# Antibody substitutions at a lysine-centred site on toxin ParE

A loop lysine stood out on the target, toxin ParE from the PVC group. In the starting model, the heavy chain of an antibody Fv surrounded it with acidic, polar and aromatic side chains.

Target sequence: MSPQLSAEVRLTQRALADLREILDYSTQEWGERTAQGYLDDLEAGLVRIAVQPESLATFPGLADHMRFYRVNKHLLICDVEPTSVVVLTVIHASRDIPNRLAELAPLLARKVESLHRNLRGRE

Starting Fv: VH: QVQLVQSGAEVKKPGASVKVSCKGSGYTFIRNDMHWVRQAPGQRLEWIGEIFIAYNYTRYNQKFKGRVTLTVDISASTAYMELSSLRSEDTAVYYCARSPHYITEMDIWGQGTLVTVSS VL: DVVMTQSPLSLPVTPGEPASISCRSSQSDDQKAGVVILNWYLQKPGQSPQLLIFGASKRASGVPDRFSGSGSGTDFTLKISRVEAEDVGVYYCMQDGLDTNTFGQGTKVEIK

Predicted complex (target, then binder):
């Protein structure tokens, strides 16, 4: 079994705000135990993303370096590079995923471009 | 307090359709989603599908796609499952089960509706 | 298609003793598309199913501490530290997948 390098996983301020809203809403509507369960699933998901980020699923309408990963009924939209992953936003896996991603794509593209410039400047 | 009440037992002939209702009470209907699950006599639980109530969006077990339709009447806080082209192997107890809109769990279940399909 | 396999299918128990039920998935959706969501349900005789464990290890509201869940990937376990007479029934694991949800065969727990 070969050793595997884990990627560094970071969350944008938008992703953190999305998660805070999800957890606050979950606590309000279904109670703290349900919200804690969501948080545990999120932590497990972030560990999985870190271990093998390049194998995450792709989605039509996302740029080639972007992936998604489901946690409960939400999708984590990720910008994936070989040694780093940034969770850009968290959206609900509702029926209109393509339209929702199209509405967000301009904002996501700007954040992704900024992150790529930063990483390439370090080379 | 929080409960799901289903319509009564039904007896149907092969080829007919059945529509089972599930009324929710004691919680905010549109903040939650509804699953449907069946159990044939002596068999395991079998998932039929889920409707995301606020968005009127459904996902179905592929086995039933084309024969099952899940709908809701939000004003009546009631979900419906309609199964068409009934066969004898569709004889089962049909359950509705609520899940929180954000979390994949079935935390509250209806009492079940026996549907019997016989010639 | 995902197949969920439970072991054992029948579990006669003596009250006061521990019990363990395993659940194995034929395929893990968390490899590409998402976190594997595994829940445990109990169907007591003549009753509707009830949620016991969600997210592999979290007890649902009102579930006693003697129930615990563990596991990840494709292998999951439900444990009852000390079985009580009220614990009889059929235990189901269920994997919540991206496209479909799949139940195991069930494990019938009964007093011997």
């Amino acid at each position: 079994m070969s050793p595997q390098l884990s990627a560094e996983v970071r969350l944008t301020q938008r992703a953190l705000a999305d998660l805070r809203e999800i957890l606050d809403y979950s606590t309000q509507e279904w109670g703290e135990r349900t919200a804690q369960g969501y948080l545990d699933d999120l932590e497990a998901g972030l560990v999985r993303i870190a271990v093998q980020p390049e194998s995450l699923a792709t989605f039509p309408g996302l740029a080639d370096h972007m992936r998604f990963y489901r946690v409960n009924k939400h999708l984590l939209i990720c910008d994936v590079e070989p040694t780093s992953v940034v969770v850009l936003t968290v959206i609900h896996a509702s029926r209109d995923i393509p339209n929702r991603l199209a509405e967000l794509a301009p904002l996501l593209a700007r954040k992704v471009e900024s992150l790529h410039r930063n990483l390439r400047g370090r080379e | 307090q929080v409960q799901l009440v289903q319509s009564g037992a039904e007896v149907k002939k092969p080829g007919a359709s059945v529509k089972v209702s599930c009324k929710g009470s004691g919680y905010t209907f549109i903040r939650n989603d509804m699953h449907w699950v069946r159990q044939a006599p002596g068999q395991r639980l079998e998932w039929i599908g889920e409707i995301f109530i606020a968005y009127n969006y459904t996902r179905y077990n592929q086995k039933f796609k084309g024969r099952v339709t899940l709908t809701v009447d939000i004003s009546a806080s009631t979900a419906y499952m309609e199964l068409s082209s009934l066969r004898s192997e569709d004889t089962a107890v049909y359950y509705c089960a609520r899940s929180p809109h954000y979390i994949t769990e079935m935390d509250i279940w209806g009492q079940g509706t026996l549907v019997t399909v016989s010639s | 298609d995902v197949v969920m396999t439970q072991s054992p299918l029948s579990l006669p128990v003596t009250p006061g003793e521990p019990a363990s039920i395993s659940c194995r998935s034929s395929q893990s959706d968390d490899q590409k598309a998402g976190v594997v969501i595994l829940n445990w349900y109990l169907q007591k005789p003549g009753q509707s199913p009830q949620l016991l464990i969600f997210g592999a290890s979290k007890r649902a509201s009102g579930v006693p501490d003697r129930f615990s869940g563990s596991g990840s990937g494709t292998d999951f376990t439900l444990k009852i530290s000390r079985v009580e007479a009220e614990d009889v029934g059929v235990y189901y694991c269920m994997q919540d997948g991206l496209d479909t949800n799949t139940f195991g065969q069930g494990t019938k727990v009964e007093i011997k």

All structures and binding effects here were computed, and only experiments could confirm them. Binder residues carry the prefix H: (heavy) or L: (light), numbered sequentially along each chain, and unprefixed residues belong to the target. Each mutant was built on the best design so far, called the template, which changed only when a mutant outranked it.

## H:p.Thr104His

H:p.Thr104His versus the template was a tie in predicted binding. In CDR-H3, threonine had rested against Asn72 and Lys73, with a backbone hydrogen bond to Asn72. Histidine kept both neighbours and added a hydrogen bond to Arg70, but the longer reach brought no net advantage, and threonine stayed.

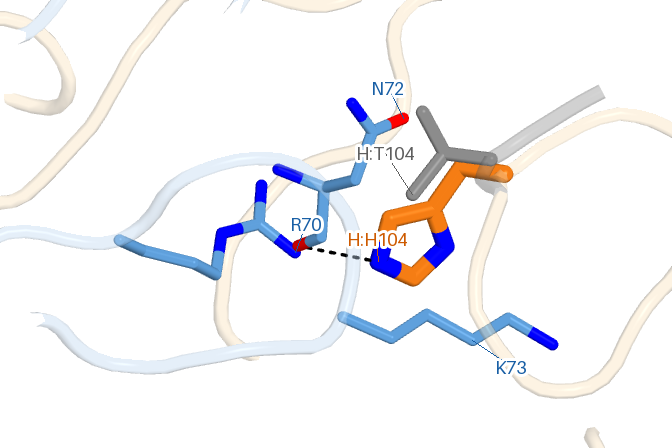
H:p.Thr104His is shown with the old side chain gray, the new one orange, and target Arg70, Asn72 and Lys73 blue. The close-ups each come from a single predicted structure, whose polar contacts are dashed; the description keeps to bonds found in a majority of the models.

## L:p.Lys32Tyr

Next came L:p.Lys32Tyr, which tended to leave predicted binding alone. This CDR-L1 position traded a backbone hydrogen bond with Ala57 for ring packing against Phe59 and Ile97. Nearby L:Val35 lost its hydrogen bonds to Tyr69 and Arg70, perhaps cancelling any gain.

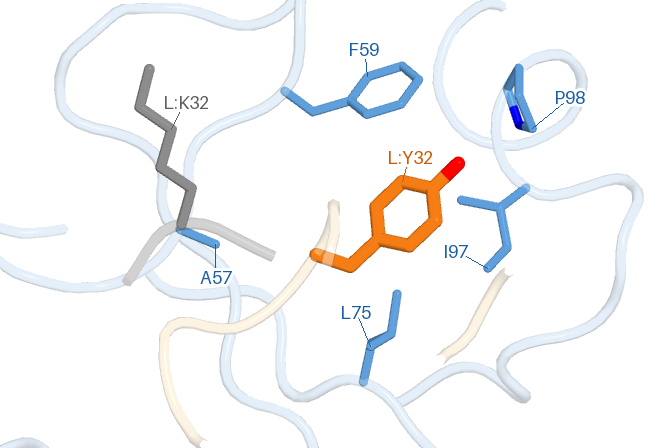
L:p.Lys32Tyr is shown near target Ala57, Phe59 and Ile97, with the old binder laid onto the new pose.

## H:p.Ile103Leu + L:p.Lys32Leu

H:p.Ile103Leu + L:p.Lys32Leu was expected to weaken binding. H:Ile103 in CDR-H3 had lain against the helical residues Thr34 and Tyr38, while L:Lys32 had bonded to Ala57 through its backbone. The mutant could not be placed reliably, and this comparison did not separate the substitutions.

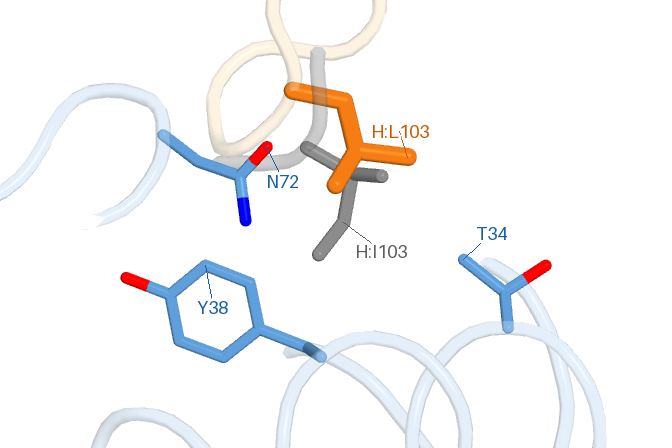
H:p.Ile103Leu is shown with target Thr34, Tyr38 and Asn72.

## H:p.Tyr102Arg + H:p.Glu105Asp

H:p.Tyr102Arg + H:p.Glu105Asp versus the template gave a large predicted advantage to the template. In CDR-H3, H:Tyr102 had nestled among Ile22, Tyr25, Trp30, His74 and His92, whereas H:Glu105 only grazed Thr34. Putting a charge into that largely aromatic pocket was a plausible cause, but neither substitution was tested alone and the new contacts were uncertain.

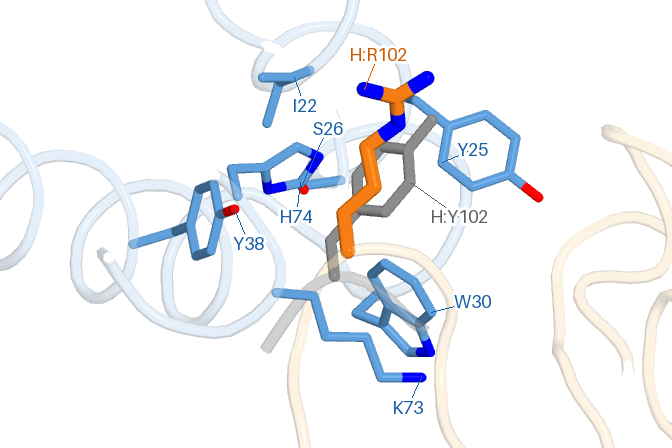
H:p.Tyr102Arg is shown among target Ile22, Tyr25, Trp30 and His74.

## H:p.Ile103Leu

On its own, H:p.Ile103Leu tended to worsen predicted binding, so it could have accounted for the earlier double leucine result. No dependable model showed what became of the Thr34 and Tyr38 contacts. Because leucine is about as hydrophobic as isoleucine but branches differently, shape probably mattered here.

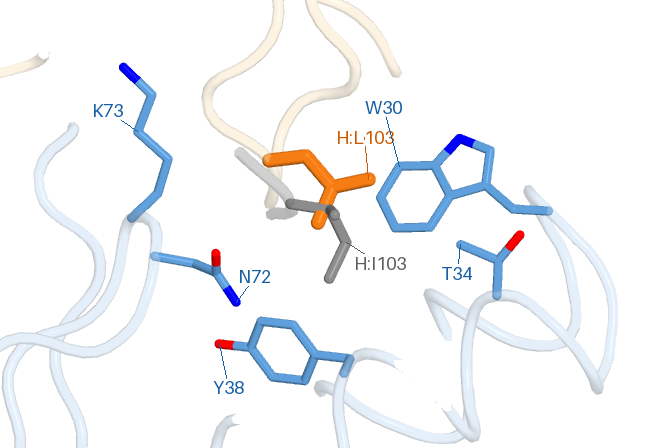
H:p.Ile103Leu is shown beside target Trp30, Thr34 and Tyr38.

## H:p.Arg31Tyr + L:p.Asp30Leu

H:p.Arg31Tyr + L:p.Asp30Leu was expected to leave binding about as it was. In CDR-H1, tyrosine gave up arginine's hydrogen bond to Tyr25 but lay against both Tyr25 and Glu29. In CDR-L1, the backbone bond to Arg48 disappeared and leucine found no lasting partner. Neither hydrogen bond appeared essential.

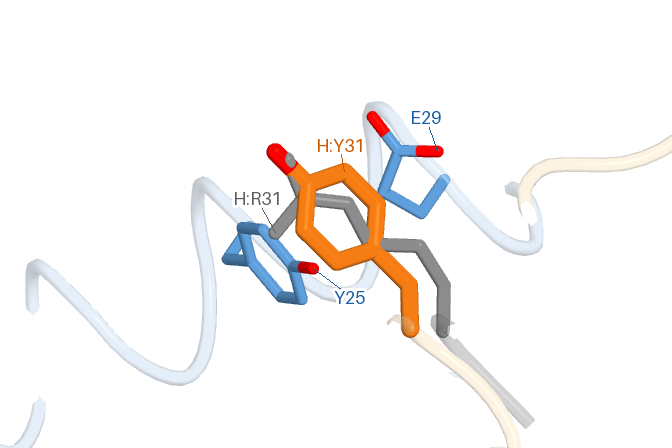
H:p.Arg31Tyr is shown with target Tyr25 and Glu29.

## L:p.Phe54Tyr + L:p.Gly97Tyr

Against the template, L:p.Phe54Tyr + L:p.Gly97Tyr fell far behind in predicted binding. Framework residue L:Phe54 had leaned on Arg33, and L:Gly97 in CDR-L3 had just brushed Arg70. A ring in place of glycine may have crowded or reshaped the loop, although without a trustworthy structure or single mutants the cause remained open.

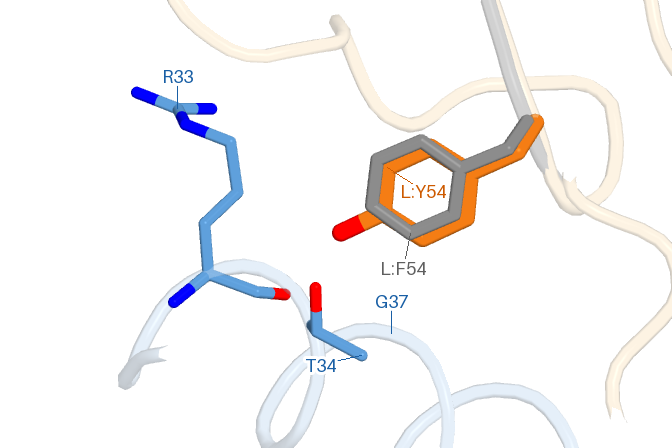
L:p.Phe54Tyr is shown near target Arg33, Thr34 and Gly37, with the mutant laid onto the template's pose.

## H:p.Phe52Glu

Then came H:p.Phe52Glu, which sharply worsened predicted binding. The CDR-H2 phenylalanine had pressed against Lys73. Glutamate could in principle pair with lysine, but H:Asp33 and H:Glu50 already did so. The mutant's placement was uncertain, but it probably gave up useful ring packing for a redundant charge.

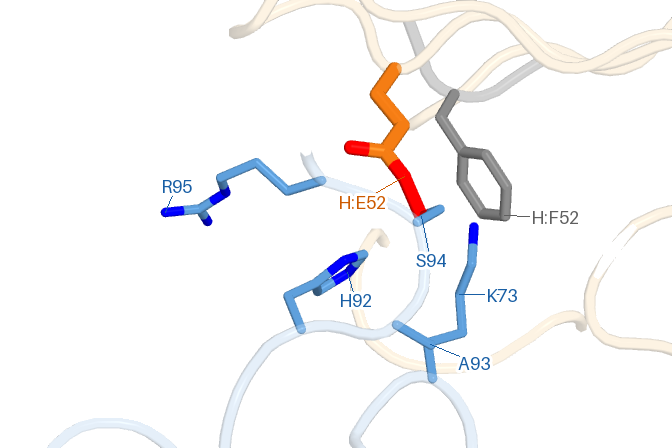
H:p.Phe52Glu is shown with target Lys73, His92, Ser94 and Arg95.

## H:p.Phe52Leu

H:p.Phe52Leu was expected to weaken binding greatly, and it too yielded no reliable complex. Leucine preserved the nonpolar character beside Lys73 but lacked phenylalanine's broad, flat face. Together with the glutamate mutant, this suggested that the aromatic ring itself was important.

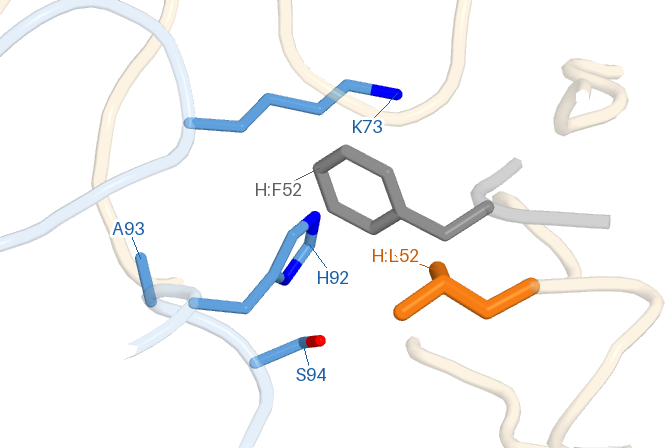
H:p.Phe52Leu is shown with target Lys73, His92, Ala93 and Ser94.

## L:p.Asp30Glu + L:p.Leu98Tyr

L:p.Asp30Glu + L:p.Leu98Tyr versus the template favored the template in predicted binding. The L:Asp30 backbone had bonded to Arg48, and L:Leu98 in CDR-L3 had rested on Arg70. The earlier tolerance of leucine at L:30 pointed tentatively to the bulky tyrosine, but no clear structure was available to support this.

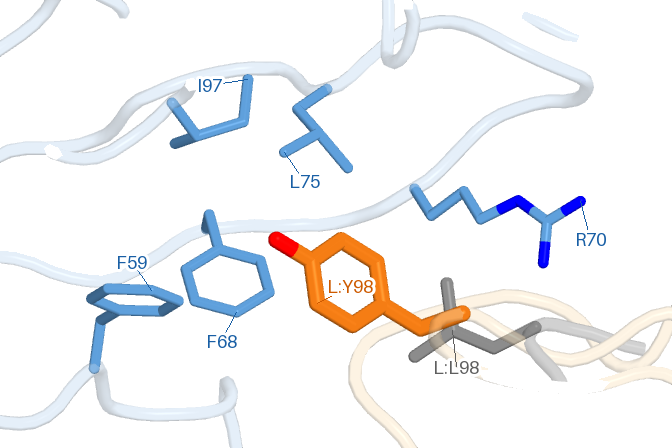
L:p.Leu98Tyr is shown with target Phe68, Arg70 and Leu75.

## H:p.Thr104Leu

With H:p.Thr104Leu, computed binding became much worse, and the new contacts could not be assigned. Threonine had sat against Asn72 and Lys73, where histidine was also tolerated. That polar patch seemed to prefer a side chain capable of hydrogen bonding to a pure hydrocarbon.

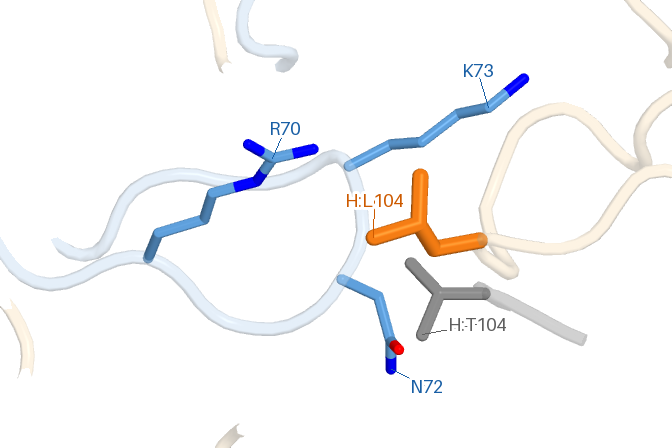
H:p.Thr104Leu is shown with target Arg70, Asn72 and Lys73.

## H:p.Pro100Tyr

H:p.Pro100Tyr was expected to weaken binding. This CDR-H3 proline had touched Trp30 while its backbone hydrogen-bonded to Lys73. The mutant's arrangement was unresolved, but a wide, rigid ring may have fitted poorly beside the tryptophan.

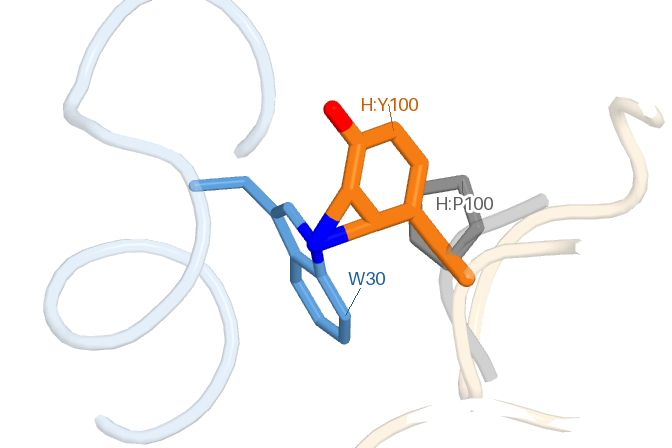
H:p.Pro100Tyr is shown beside target Trp30.

## H:p.Pro100Lys

H:p.Pro100Lys versus the template gave the predicted advantage to the mutant. Lysine kept the Trp30 contact and the backbone bond to Lys73, and also reached Thr34. Its slender, flexible chain probably fitted where tyrosine had not. Elsewhere, H:Arg31 gained a salt bridge to Glu29, while L:Lys58 lost one to Asp40. This mutant became the template.

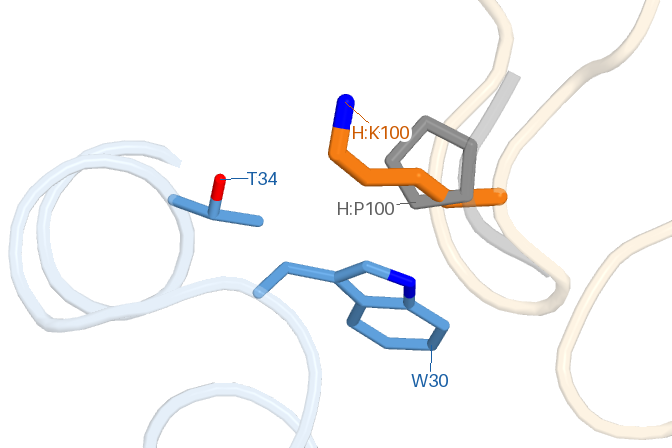
H:p.Pro100Lys is shown with target Trp30 and Thr34.

## L:p.Gly34Pro

Next was L:p.Gly34Pro, which tended to worsen predicted binding. The CDR-L1 glycine had only skimmed Tyr69 and Arg70, and proline made no consistent contact. Farther away, H:Asn32 lost its hydrogen bond to Trp30 and H:Ile103 parted from Thr34, suggesting that a stiffer loop had shifted the wider interface.

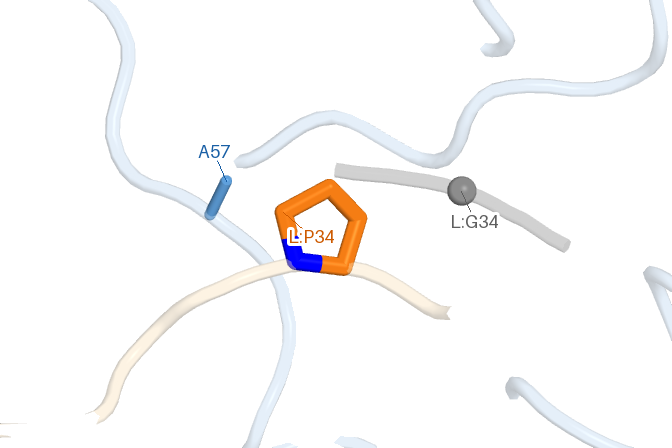
L:p.Gly34Pro is shown near target Ala57, with the old binder laid onto the new pose.

## H:p.Asn32Ile

H:p.Asn32Ile was expected to weaken binding severely. The CDR-H1 asparagine had hydrogen-bonded to Trp30, which an isoleucine side chain cannot do. Losing that bond was a likely explanation, although the mutant could not be modelled with confidence.

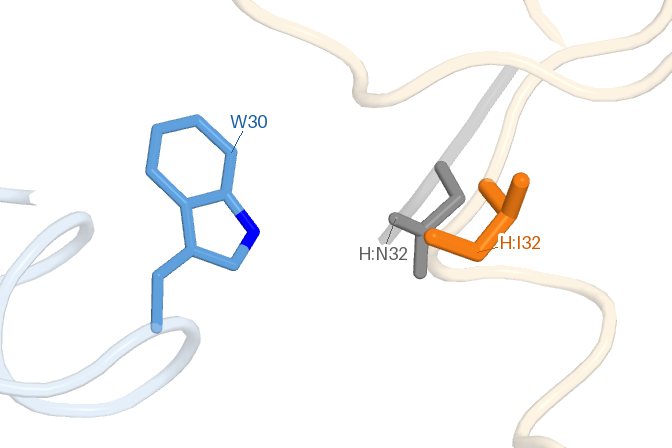
H:p.Asn32Ile is shown beside target Trp30.

## H:p.Ile103Gln + L:p.Gly34Pro

Against the template, H:p.Ile103Gln + L:p.Gly34Pro came out ahead in predicted binding. Glutamine kept the Thr34 contact, gave up Tyr38 and gained a backbone hydrogen bond to Lys73, while proline lay lightly against Arg48, Ser55 and Ala57. Since proline alone had ranked worse, glutamine appeared to supply the benefit in this pairing, though it was never tested without proline. Both substitutions entered the template.

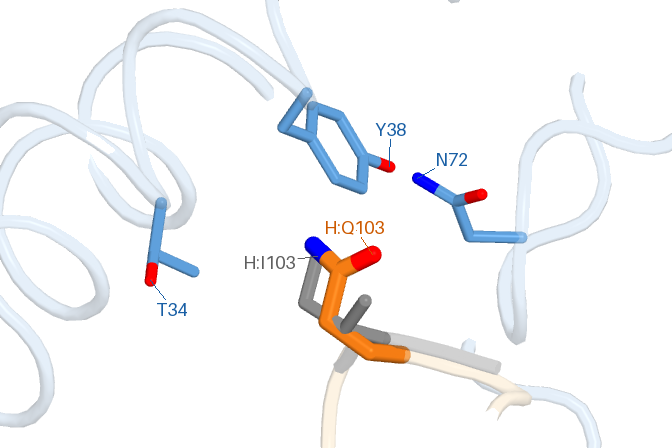
H:p.Ile103Gln is shown with target Thr34, Tyr38 and Asn72.

## H:p.Tyr55Asp

Then came H:p.Tyr55Asp, which tended to improve predicted binding. In CDR-H2, tyrosine's packing against Arg95 gave way to a hydrogen bond from aspartate to Ser94, and L:Pro34 settled against Phe68. A short acidic side chain plausibly suited a target loop offering a hydroxyl next to a positive charge. The substitution was kept.

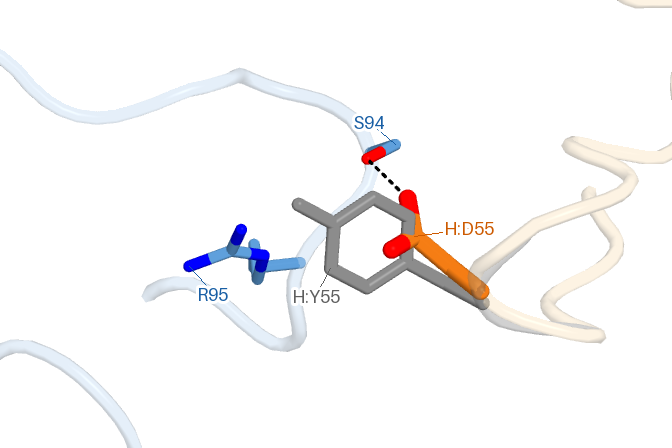
H:p.Tyr55Asp is shown with target Ser94 and Arg95.

## H:p.Tyr55Asp + H:p.Pro100Lys + H:p.Ile103Gln + L:p.Gly34Pro

The best design of the series carried these four substitutions. It ranked far above the start in predicted binding, and its interface was modelled with confidence.

Final Fv: VH: QVQLVQSGAEVKKPGASVKVSCKGSGYTFIRNDMHWVRQAPGQRLEWIGEIFIADNYTRYNQKFKGRVTLTVDISASTAYMELSSLRSEDTAVYYCARSKHYQTEMDIWGQGTLVTVSS VL: DVVMTQSPLSLPVTPGEPASISCRSSQSDDQKAPVVILNWYLQKPGQSPQLLIFGASKRASGVPDRFSGSGSGTDFTLKISRVEAEDVGVYYCMQDGLDTNTFGQGTKVEIK

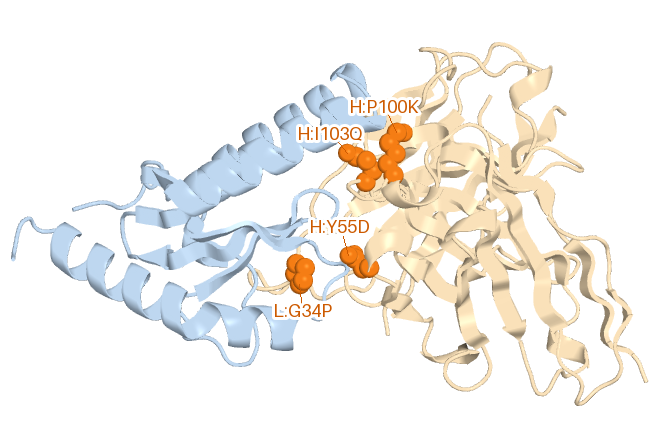
The whole final complex is shown with the target pale blue, the binder pale orange, and side chains that differ from the start as orange spheres.

## What the predictions favored on ParE

The modelled interface centred on Lys73 and the pocket around Trp30. At Lys73, the predictions favored an aromatic ring at H:52 and a polar side chain at H:104, alongside salt bridges from H:Glu50 and L:Asp96, which were never varied. Around Trp30, they favored a hydrogen-bonding asparagine at H:32, a flexible lysine at H:100 and, on less direct evidence, tyrosine at H:102. Aspartate was preferred to tyrosine at H:55, facing Ser94, and glutamine at H:103 was favored together with proline at L:34. Positions H:31, L:30 and L:32 appeared more permissive.

The predictions argued against leucine or glutamate at H:52, nonpolar replacements at H:32 or H:104, tyrosine at H:100, leucine at H:103, and proline at L:34 on its own. Arginine at H:102 and tyrosine at L:97 or L:98 also looked unfavorable, though each was seen only in a double mutant.